Biochemist: The target is bacterial shikimate kinase, with this sequence: MANNIFLIGFSGSGKSSVGKKLAKYLNYNFLDTDRIIEKTTSLSIDETISTKGEKEFRNIETQVLSKIDFSQNNVISTGGGLPTEKDNIRIMKSNGSIIWLKASIDSIYDRLKNSKEIRPLIGNHIEKENIESLYNSRQSVYNIADVSIDTDNKNLDEITKELINKNER

The starting minibinder has this sequence: SQRELAKLLLKLAKALKRARKQKDKLFFVELLEMVVESLPSSEEFEQIRRKFAKLRFAVRKEKSDEKIDETLDEFIEAVEEFLAQ

Backbone model:
């Protein structure tokens, strides 16, 4: 039986970098749904959304996901918004394991607090709690994952080894 | 609320407009992205999403300051139009 591994999480969580390394270790194909969309449409993700709208982008995203050859062994990096669609969740759960790469907001907040250039630009009314609430609300979408890996303060090798270890369980 | 999210978009967009370094522009794009992704997928936010995608592309591809300002002004206008309702 073929093994398919879906990586979900924020765009800054390192899905593509971790995914490429994991695929190499497992001798699996590496696929990135956003790259496949760009190749299919001949547009960047941003151009696709700006010209066709988000609803059409989500339709294209689902079509791309549904056409992956799951009879092969794949590591699949997904777009950050892909798990917001019920059809995409169903396709992933039906065909493989879903791993959430959890990236913390701490680096964002460190820049807000410590950057001489950023602090004056922000002003008085952008508080950590407001940004943290939005971040956590988006992250709750990823709770559909089978497994999560905390990526904070870990290099690529450490994350990949943790993924390999959890996948064997 | 949706109105509070739109006000936050304006604050972040205006901060982006004042940013000079590419790394700082990208930081504000990332924050804007988090807020935009928190908006409902309804049609009333469609223009905000389309204008954000153009802005993000311009910043990520390091287009001219004039092009970035143009996409940024269009994004701000879309947010202000929502707030005026």
């Amino acid at each position: 039986m073929a093994n398919n591994i879906f990586l979900i999480g924020f765009s800054g969580s390192g899905k593509s970098s971790v995914g490429k390394k994991l695929a190499k270790y497992l001798n699996y194909n590496f696929l990135d749904t956003d790259r496949i969309i760009e190749k299919t449409t001949s547009l960047s993700i941003d151009e696709t959304i700006s010209t066709k709208g988000e609803k059409e982008f989500r339709n294209i995203e689902t079509q791309v996901l549904s056409k992956i050859d799951f009879s092969q062994n794949n590591v699949i990096s997904t777009g950050g918004g892909l798990p917001t669609e019920k059809d995409n969740i169903r396709i992933m759960k039906s065909n493989g394991s879903i791993i959430w790469l959890k990236a913390s907001i701490d680096s964002i907040y460190d820049r807000l607090k410590n950057s001489k250039e950023i602090r004056p630009l922000i002003g008085n009314h952008i508080e950590k709690e407001n940004i943290e609430s939005l971040y956590n609300s988006r992250q709750s979408v990823y709770n559909i994952a089978d497994v999560s890996i905390d990526t904070d303060n870990k290099n690529l090798d450490e994350i990949t080894k943790e993924l390999i270890n959890k996948n064997e369980r | 609320s949706q109105r509070e999210l739109a006000k936050l978009l304006l604050k972040l967009a205006k901060a982006l407009k004042r940013a000079r370094k590419q790394k700082d522009k990208l930081f504000f794009v990332e924050l804007l992205e988090m807020v935009v992704e928190s908006l409902p997928s309804s049609e009333e936010f469609e223009q905000i999403r389309r204008k954000f995608a153009k802005l993000r592309f311009a910043v990520r591809k390091e287009k001219s300051d004039e092009k970035i300002d143009e996409t940024l002004d269009e994004f701000i206008e879309a947010v202000e139009e929502f707030l005026a309702q």

Structural biologist: The structures and binding effects we discuss all come from prediction, not measurement.

Biochemist: The first trial mutates the binder's Met34. What is predicted to happen to binding in the Met34Glu variant?

Structural biologist: It likely stays put. Met34, in helix 2, rests against the target's Phe10 and Tyr135, and glutamate keeps only the Phe10 contact. Small shifts elsewhere may compensate. The starting design remains the parent sequence, the best so far, on which each mutation is made.

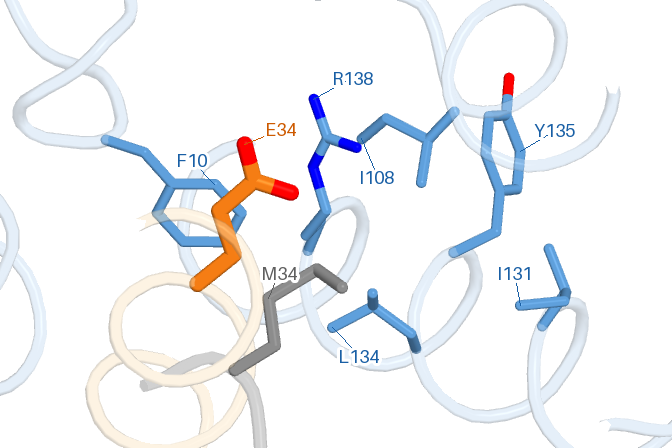
Met34Glu near target Phe10, Tyr135 and Arg138, with the old side chain gray, the new one orange and target residues blue. Dashes in these pictures mark polar contacts in a single prediction; the text goes by what most predictions agree on, which may be fewer bonds.

Biochemist: In predicted binding, is Lys54His an improvement or a regression over the parent sequence?

Structural biologist: Neither; it performs on par and is not kept. Lys54, in binder helix 3, lies against the target's Ser50. Histidine preserves that contact and adds a hydrogen bond to the serine's backbone, with no evident benefit.

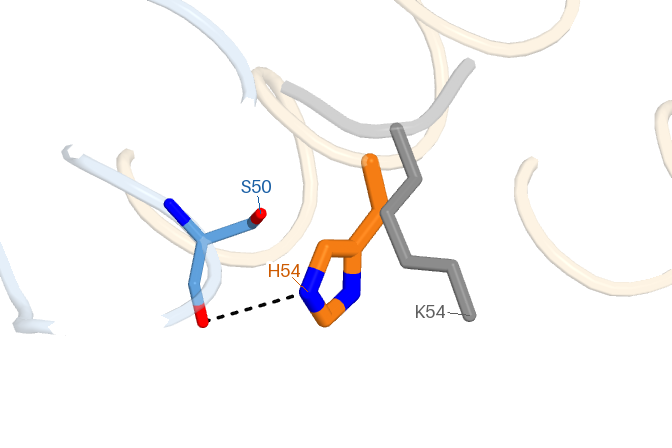
Lys54His beside target Ser50.

Biochemist: Is modelled binding enhanced by Arg56Lys?

Structural biologist: No, it is essentially unaltered, so the binder keeps Arg56. Both side chains reach from helix 3 to form a salt bridge with the target's Asp46, which suggests that either positive group serves.

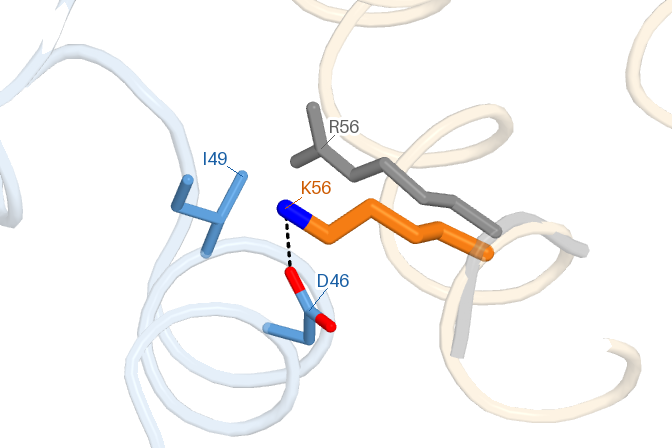
Arg56Lys with target Asp46 and Ile49.

Biochemist: Up, down, or flat: predicted binding after Arg49Asp?

Structural biologist: Flat, and the parent sequence stands. Arg49, in binder helix 3, forms a salt bridge with the target's Glu54, whereas aspartate puts two negative charges close together. The bridge may be worth little, or new hydrogen bonds may offset its loss, including one from binder Ser41 to that same glutamate.

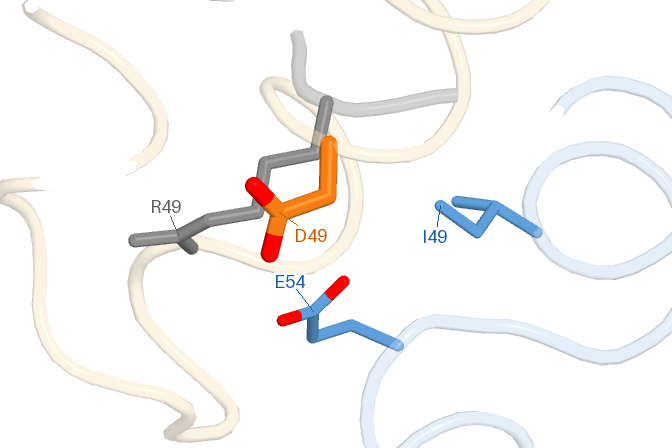
Arg49Asp with target Ile49 and Glu54.

Biochemist: I'm curious whether Arg18Met is expected to leave the target bound more firmly than the parent sequence does.

Structural biologist: No, just as firmly in the model, so it is set aside. Arg18, in binder helix 1, touches the target's Leu121 and hydrogen-bonds to its backbone. Methionine only grazes that leucine, so the bond seems dispensable.

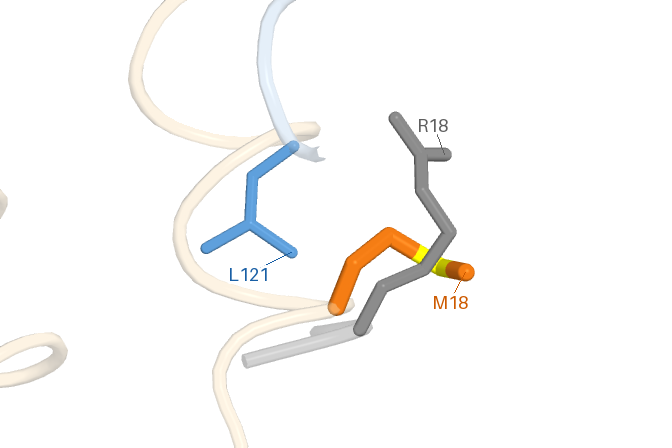
Arg18Met beside target Leu121.

Biochemist: Is the Phe27Val variant predicted to bind more strongly?

Structural biologist: No, it appears comparable, and the binder retains Phe27. From helix 2, the ring nestles among the target's Ile108, Arg111, Leu112 and Ile118. The smaller valine loses both isoleucines, and the contacts don't explain why that costs so little.

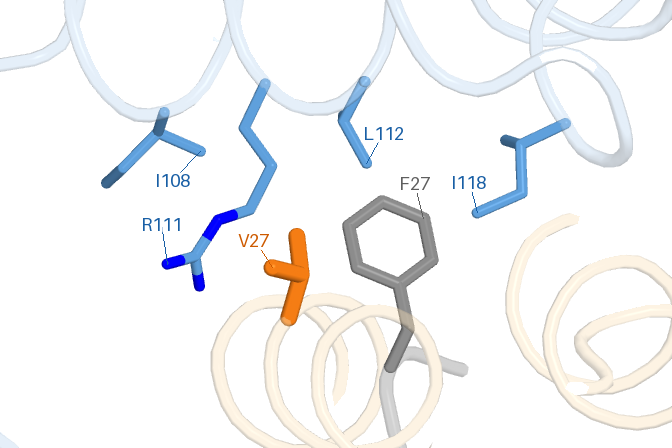
Phe27Val among target Ile108, Arg111, Leu112 and Ile118.

Biochemist: What happens to computed binding in the Glu30Phe variant?

Structural biologist: It likely goes up. Glu30, in binder helix 2, hardly reaches the target's Ile108, while phenylalanine settles against both that residue and the target's Phe10. An aromatic ring probably suits this nonpolar patch better than a carboxylate, which prefers to stay in water. This variant becomes the parent sequence.

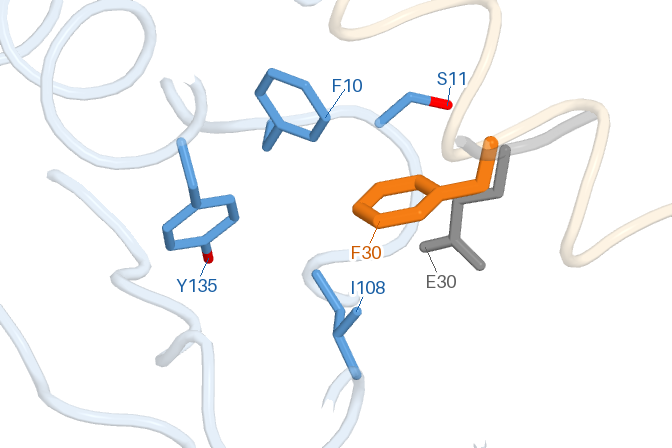
Glu30Phe with target Phe10, Ser11, Ile108 and Tyr135.

Biochemist: Is Lys23Gln a predicted improvement or regression over that new parent sequence?

Structural biologist: Neither; it comes out level and is not carried forward. Lys23, in binder helix 2, only brushes the target's Arg111. Glutamine makes fuller contact and removes a positive charge near that arginine, but binder Lys11 loses a hydrogen bond to the backbone of target His125. The effects may cancel.

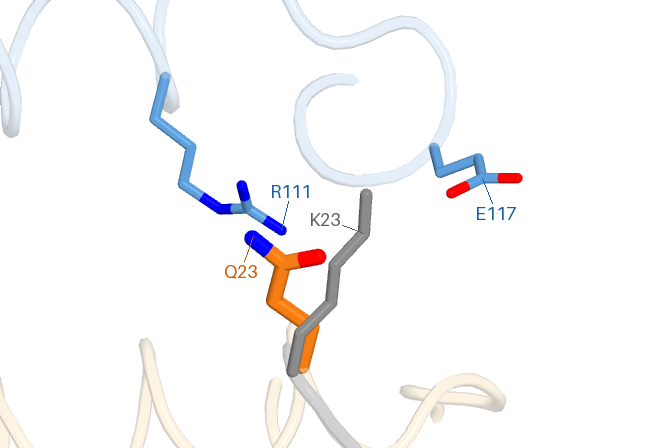
Lys23Gln with target Arg111 and Glu117.

Biochemist: Does Arg50His enhance predicted binding?

Structural biologist: No, it is greatly diminished, and the parent sequence stays. Arg50, in binder helix 3, lies against the target's Ser50 and Gly53 and hydrogen-bonds to the backbone of target Ser50 and Thr51. The variant cannot be placed reliably on the target, so its contacts are unknown. Histidine may be too short to make those bonds.

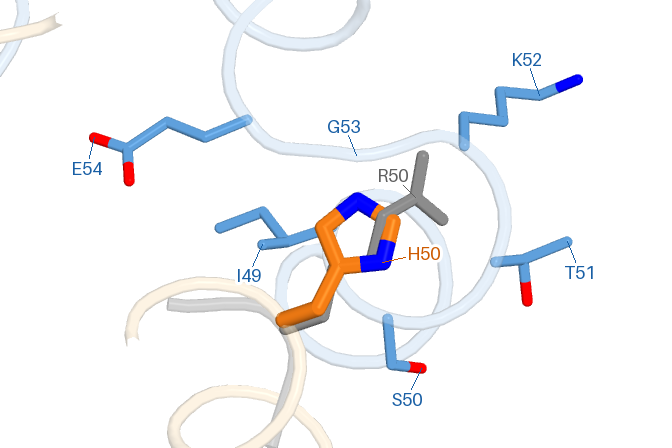
Arg50His with the target stretch from Ile49 to Glu54.

Biochemist: After Phe30Tyr, is modelled binding up, down, or flat?

Structural biologist: Up. Tyrosine keeps the ring's contacts with the target's Phe10 and Ile108, and also touches target Ser11 and hydrogen-bonds to its backbone. Nearby, binder Glu33 gains a contact with that phenylalanine and a hydrogen bond to that serine. The added hydroxyl plausibly anchors the ring at the patch's polar edge. Tyr30 enters the parent sequence.

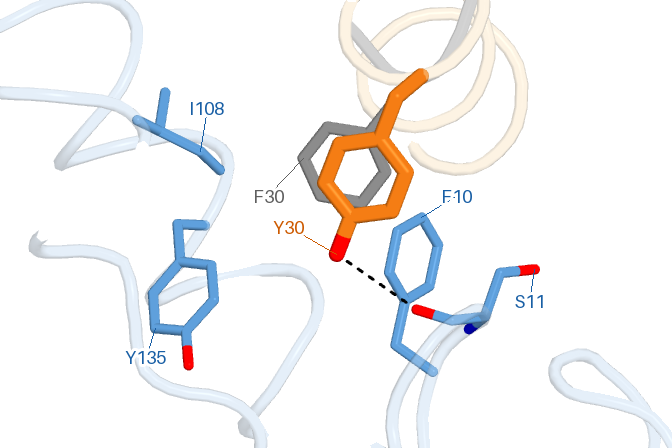
Phe30Tyr with target Phe10, Ser11, Ile108 and Tyr135.

Biochemist: With Tyr30 in the binder, I wonder whether Met34Glu is expected to hold the target more firmly.

Structural biologist: No, far less firmly by prediction, so Met34 stays. Here methionine sits against the target's Leu134 and Tyr135. Glutamate touches target Phe10 and Leu134, hydrogen-bonds to the Ser11 backbone and pairs with Arg138, but loses Tyr135. Among other shifts, the salt bridge from binder Asp24 to target Arg111 disappears.

Burying a charge beside the binder's Tyr30 may cost more than the new polar contacts repay. The same mutation is neutral in the starting design, so tolerance depends on the surrounding sequence.

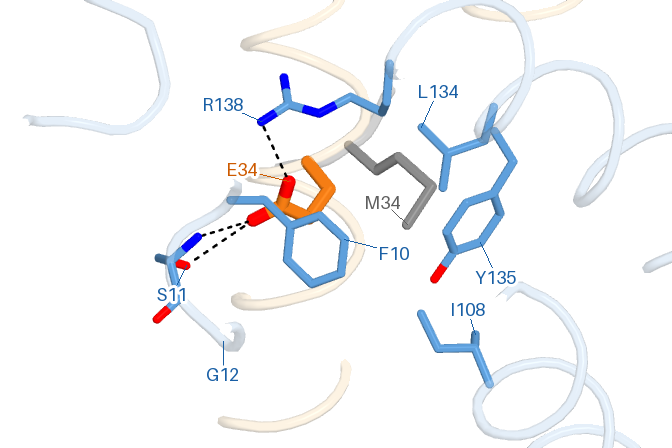
Met34Glu with target Phe10, Ser11, Leu134, Tyr135 and Arg138.

Biochemist: Is the Arg49His variant predicted to bind the target more strongly?

Structural biologist: Yes, it appears to, and His49 joins the parent sequence. Histidine still touches the target's Glu54 but gives up the salt bridge, while binder Met34 gains contact with target Arg138. As with aspartate here, the bridge seems unnecessary. Histidine may let the helices seat better, though the contacts don't fully explain the gain.

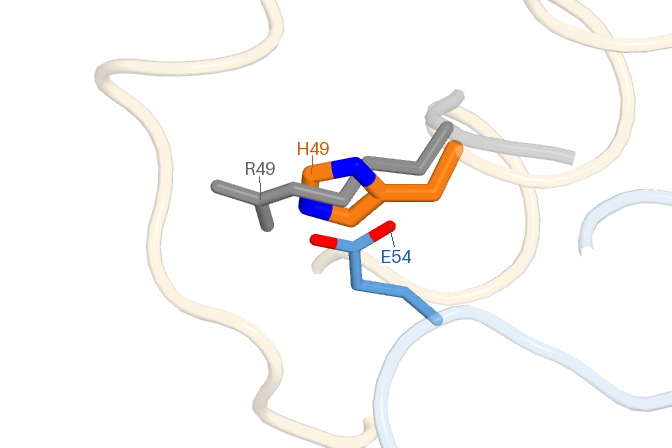
Arg49His beside target Glu54.

Biochemist: What does the prediction say about binding in the Arg50Lys variant?

Structural biologist: It likely goes down, so the binder keeps Arg50. In this parent sequence, arginine hydrogen-bonds to the backbone of the target's Ser50, Thr51 and Lys52. Lysine still touches target Ser50 and Gly53 but makes none of those bonds, and binder Glu33 and Met34 lose contacts too. Charge alone seems insufficient: arginine's broad guanidinium group can span several backbone carbonyls.

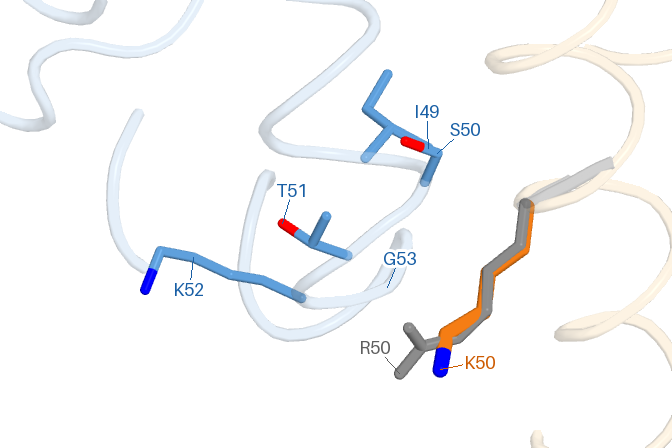
Arg50Lys with the target stretch from Ile49 to Gly53.

Biochemist: For computed binding, is Lys11Leu an improvement or a regression?

Structural biologist: A large regression, and it is discarded. Lys11, in binder helix 1, just skims the target's His125, whereas leucine presses against target Leu121 and Ile126. Neighbouring contacts rearrange: binder Ala15 moves from target Leu121 to Glu117, binder Lys21 loses its salt bridge to that glutamate, and binder Asp24 leaves target Ile118. The new hydrophobic contact may pull the helix out of position.

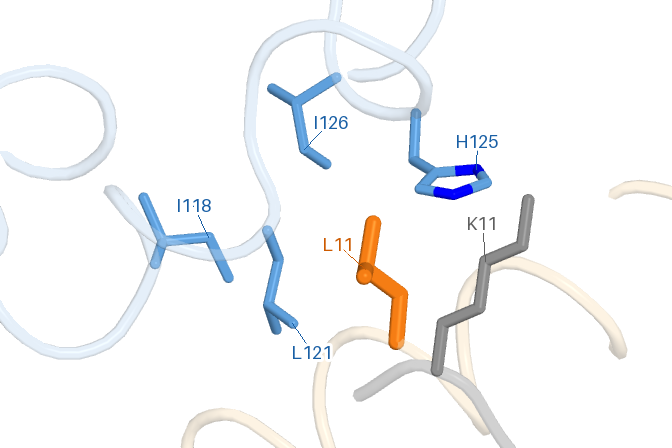
Lys11Leu with target Ile118, Leu121, His125 and Ile126.

Biochemist: Is binding expected to be enhanced by Arg50Pro?

Structural biologist: No, it is sharply diminished in the model, and the parent sequence is unchanged. Proline touches the target's Ile49 and Ser50 but cannot donate arginine's hydrogen bonds to the target backbone, and it may distort helix 3. Farther away, binder Glu37 loses its salt bridge with target Arg138.

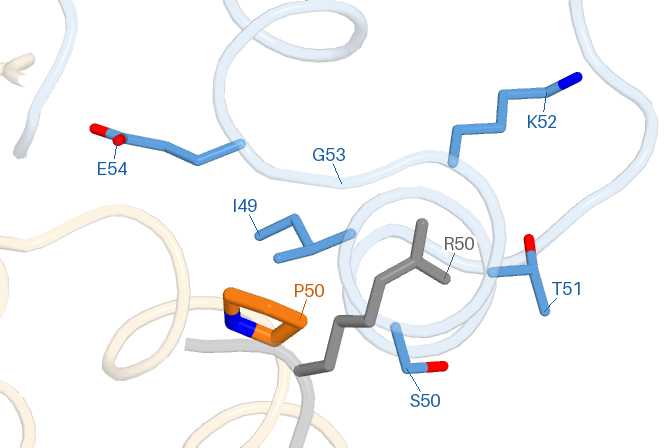
Arg50Pro with the target stretch from Ile49 to Glu54.

Biochemist: Which design is best overall?

Structural biologist: The one carrying Glu30Tyr and Arg49His. It is predicted to bind far better than the starting design, and its interface is modelled with confidence. Its sequence is: SQRELAKLLLKLAKALKRARKQKDKLFFVYLLEMVVESLPSSEEFEQIHRKFAKLRFAVRKEKSDEKIDETLDEFIEAVEEFLAQ

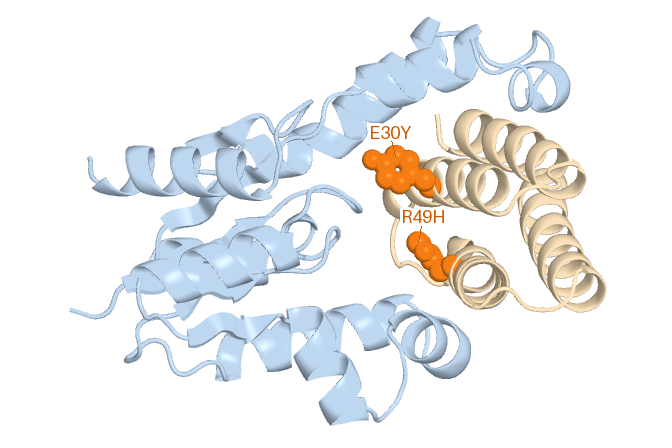
The final complex, with the target pale blue, the binder pale orange and the side chains from Glu30Tyr and Arg49His as orange spheres.

Biochemist: So what does this target want from a binder?

Structural biologist: The predictions favor an aromatic ring at binder position 30 against the target's Phe10 and Ile108, preferably tyrosine, which also bonds to the backbone of target Ser11. They favor arginine at binder position 50 for the target backbone from Ser50 to Lys52, histidine at binder position 49, and methionine over glutamate at 34 once Tyr30 is present.

Around these, the binder's nonpolar Leu8, Leu12, Ala15, Phe27 and Phe28 cover a target surface that includes Ile118, Leu121 and Ile126, although valine is tolerated at 27. Binder Lys21, Asp24 and Glu37 pair with target Glu117, Arg111 and Arg138, respectively, and positive side chains at binder positions 56 and 60 meet target Asp46.

In the binder, the predictions argue against histidine, lysine or proline at 50, leucine at 11, and glutamate at 34 alongside Tyr30. Those last two gain local contacts yet fare far worse, so a new contact has to be weighed against what changes across the whole interface.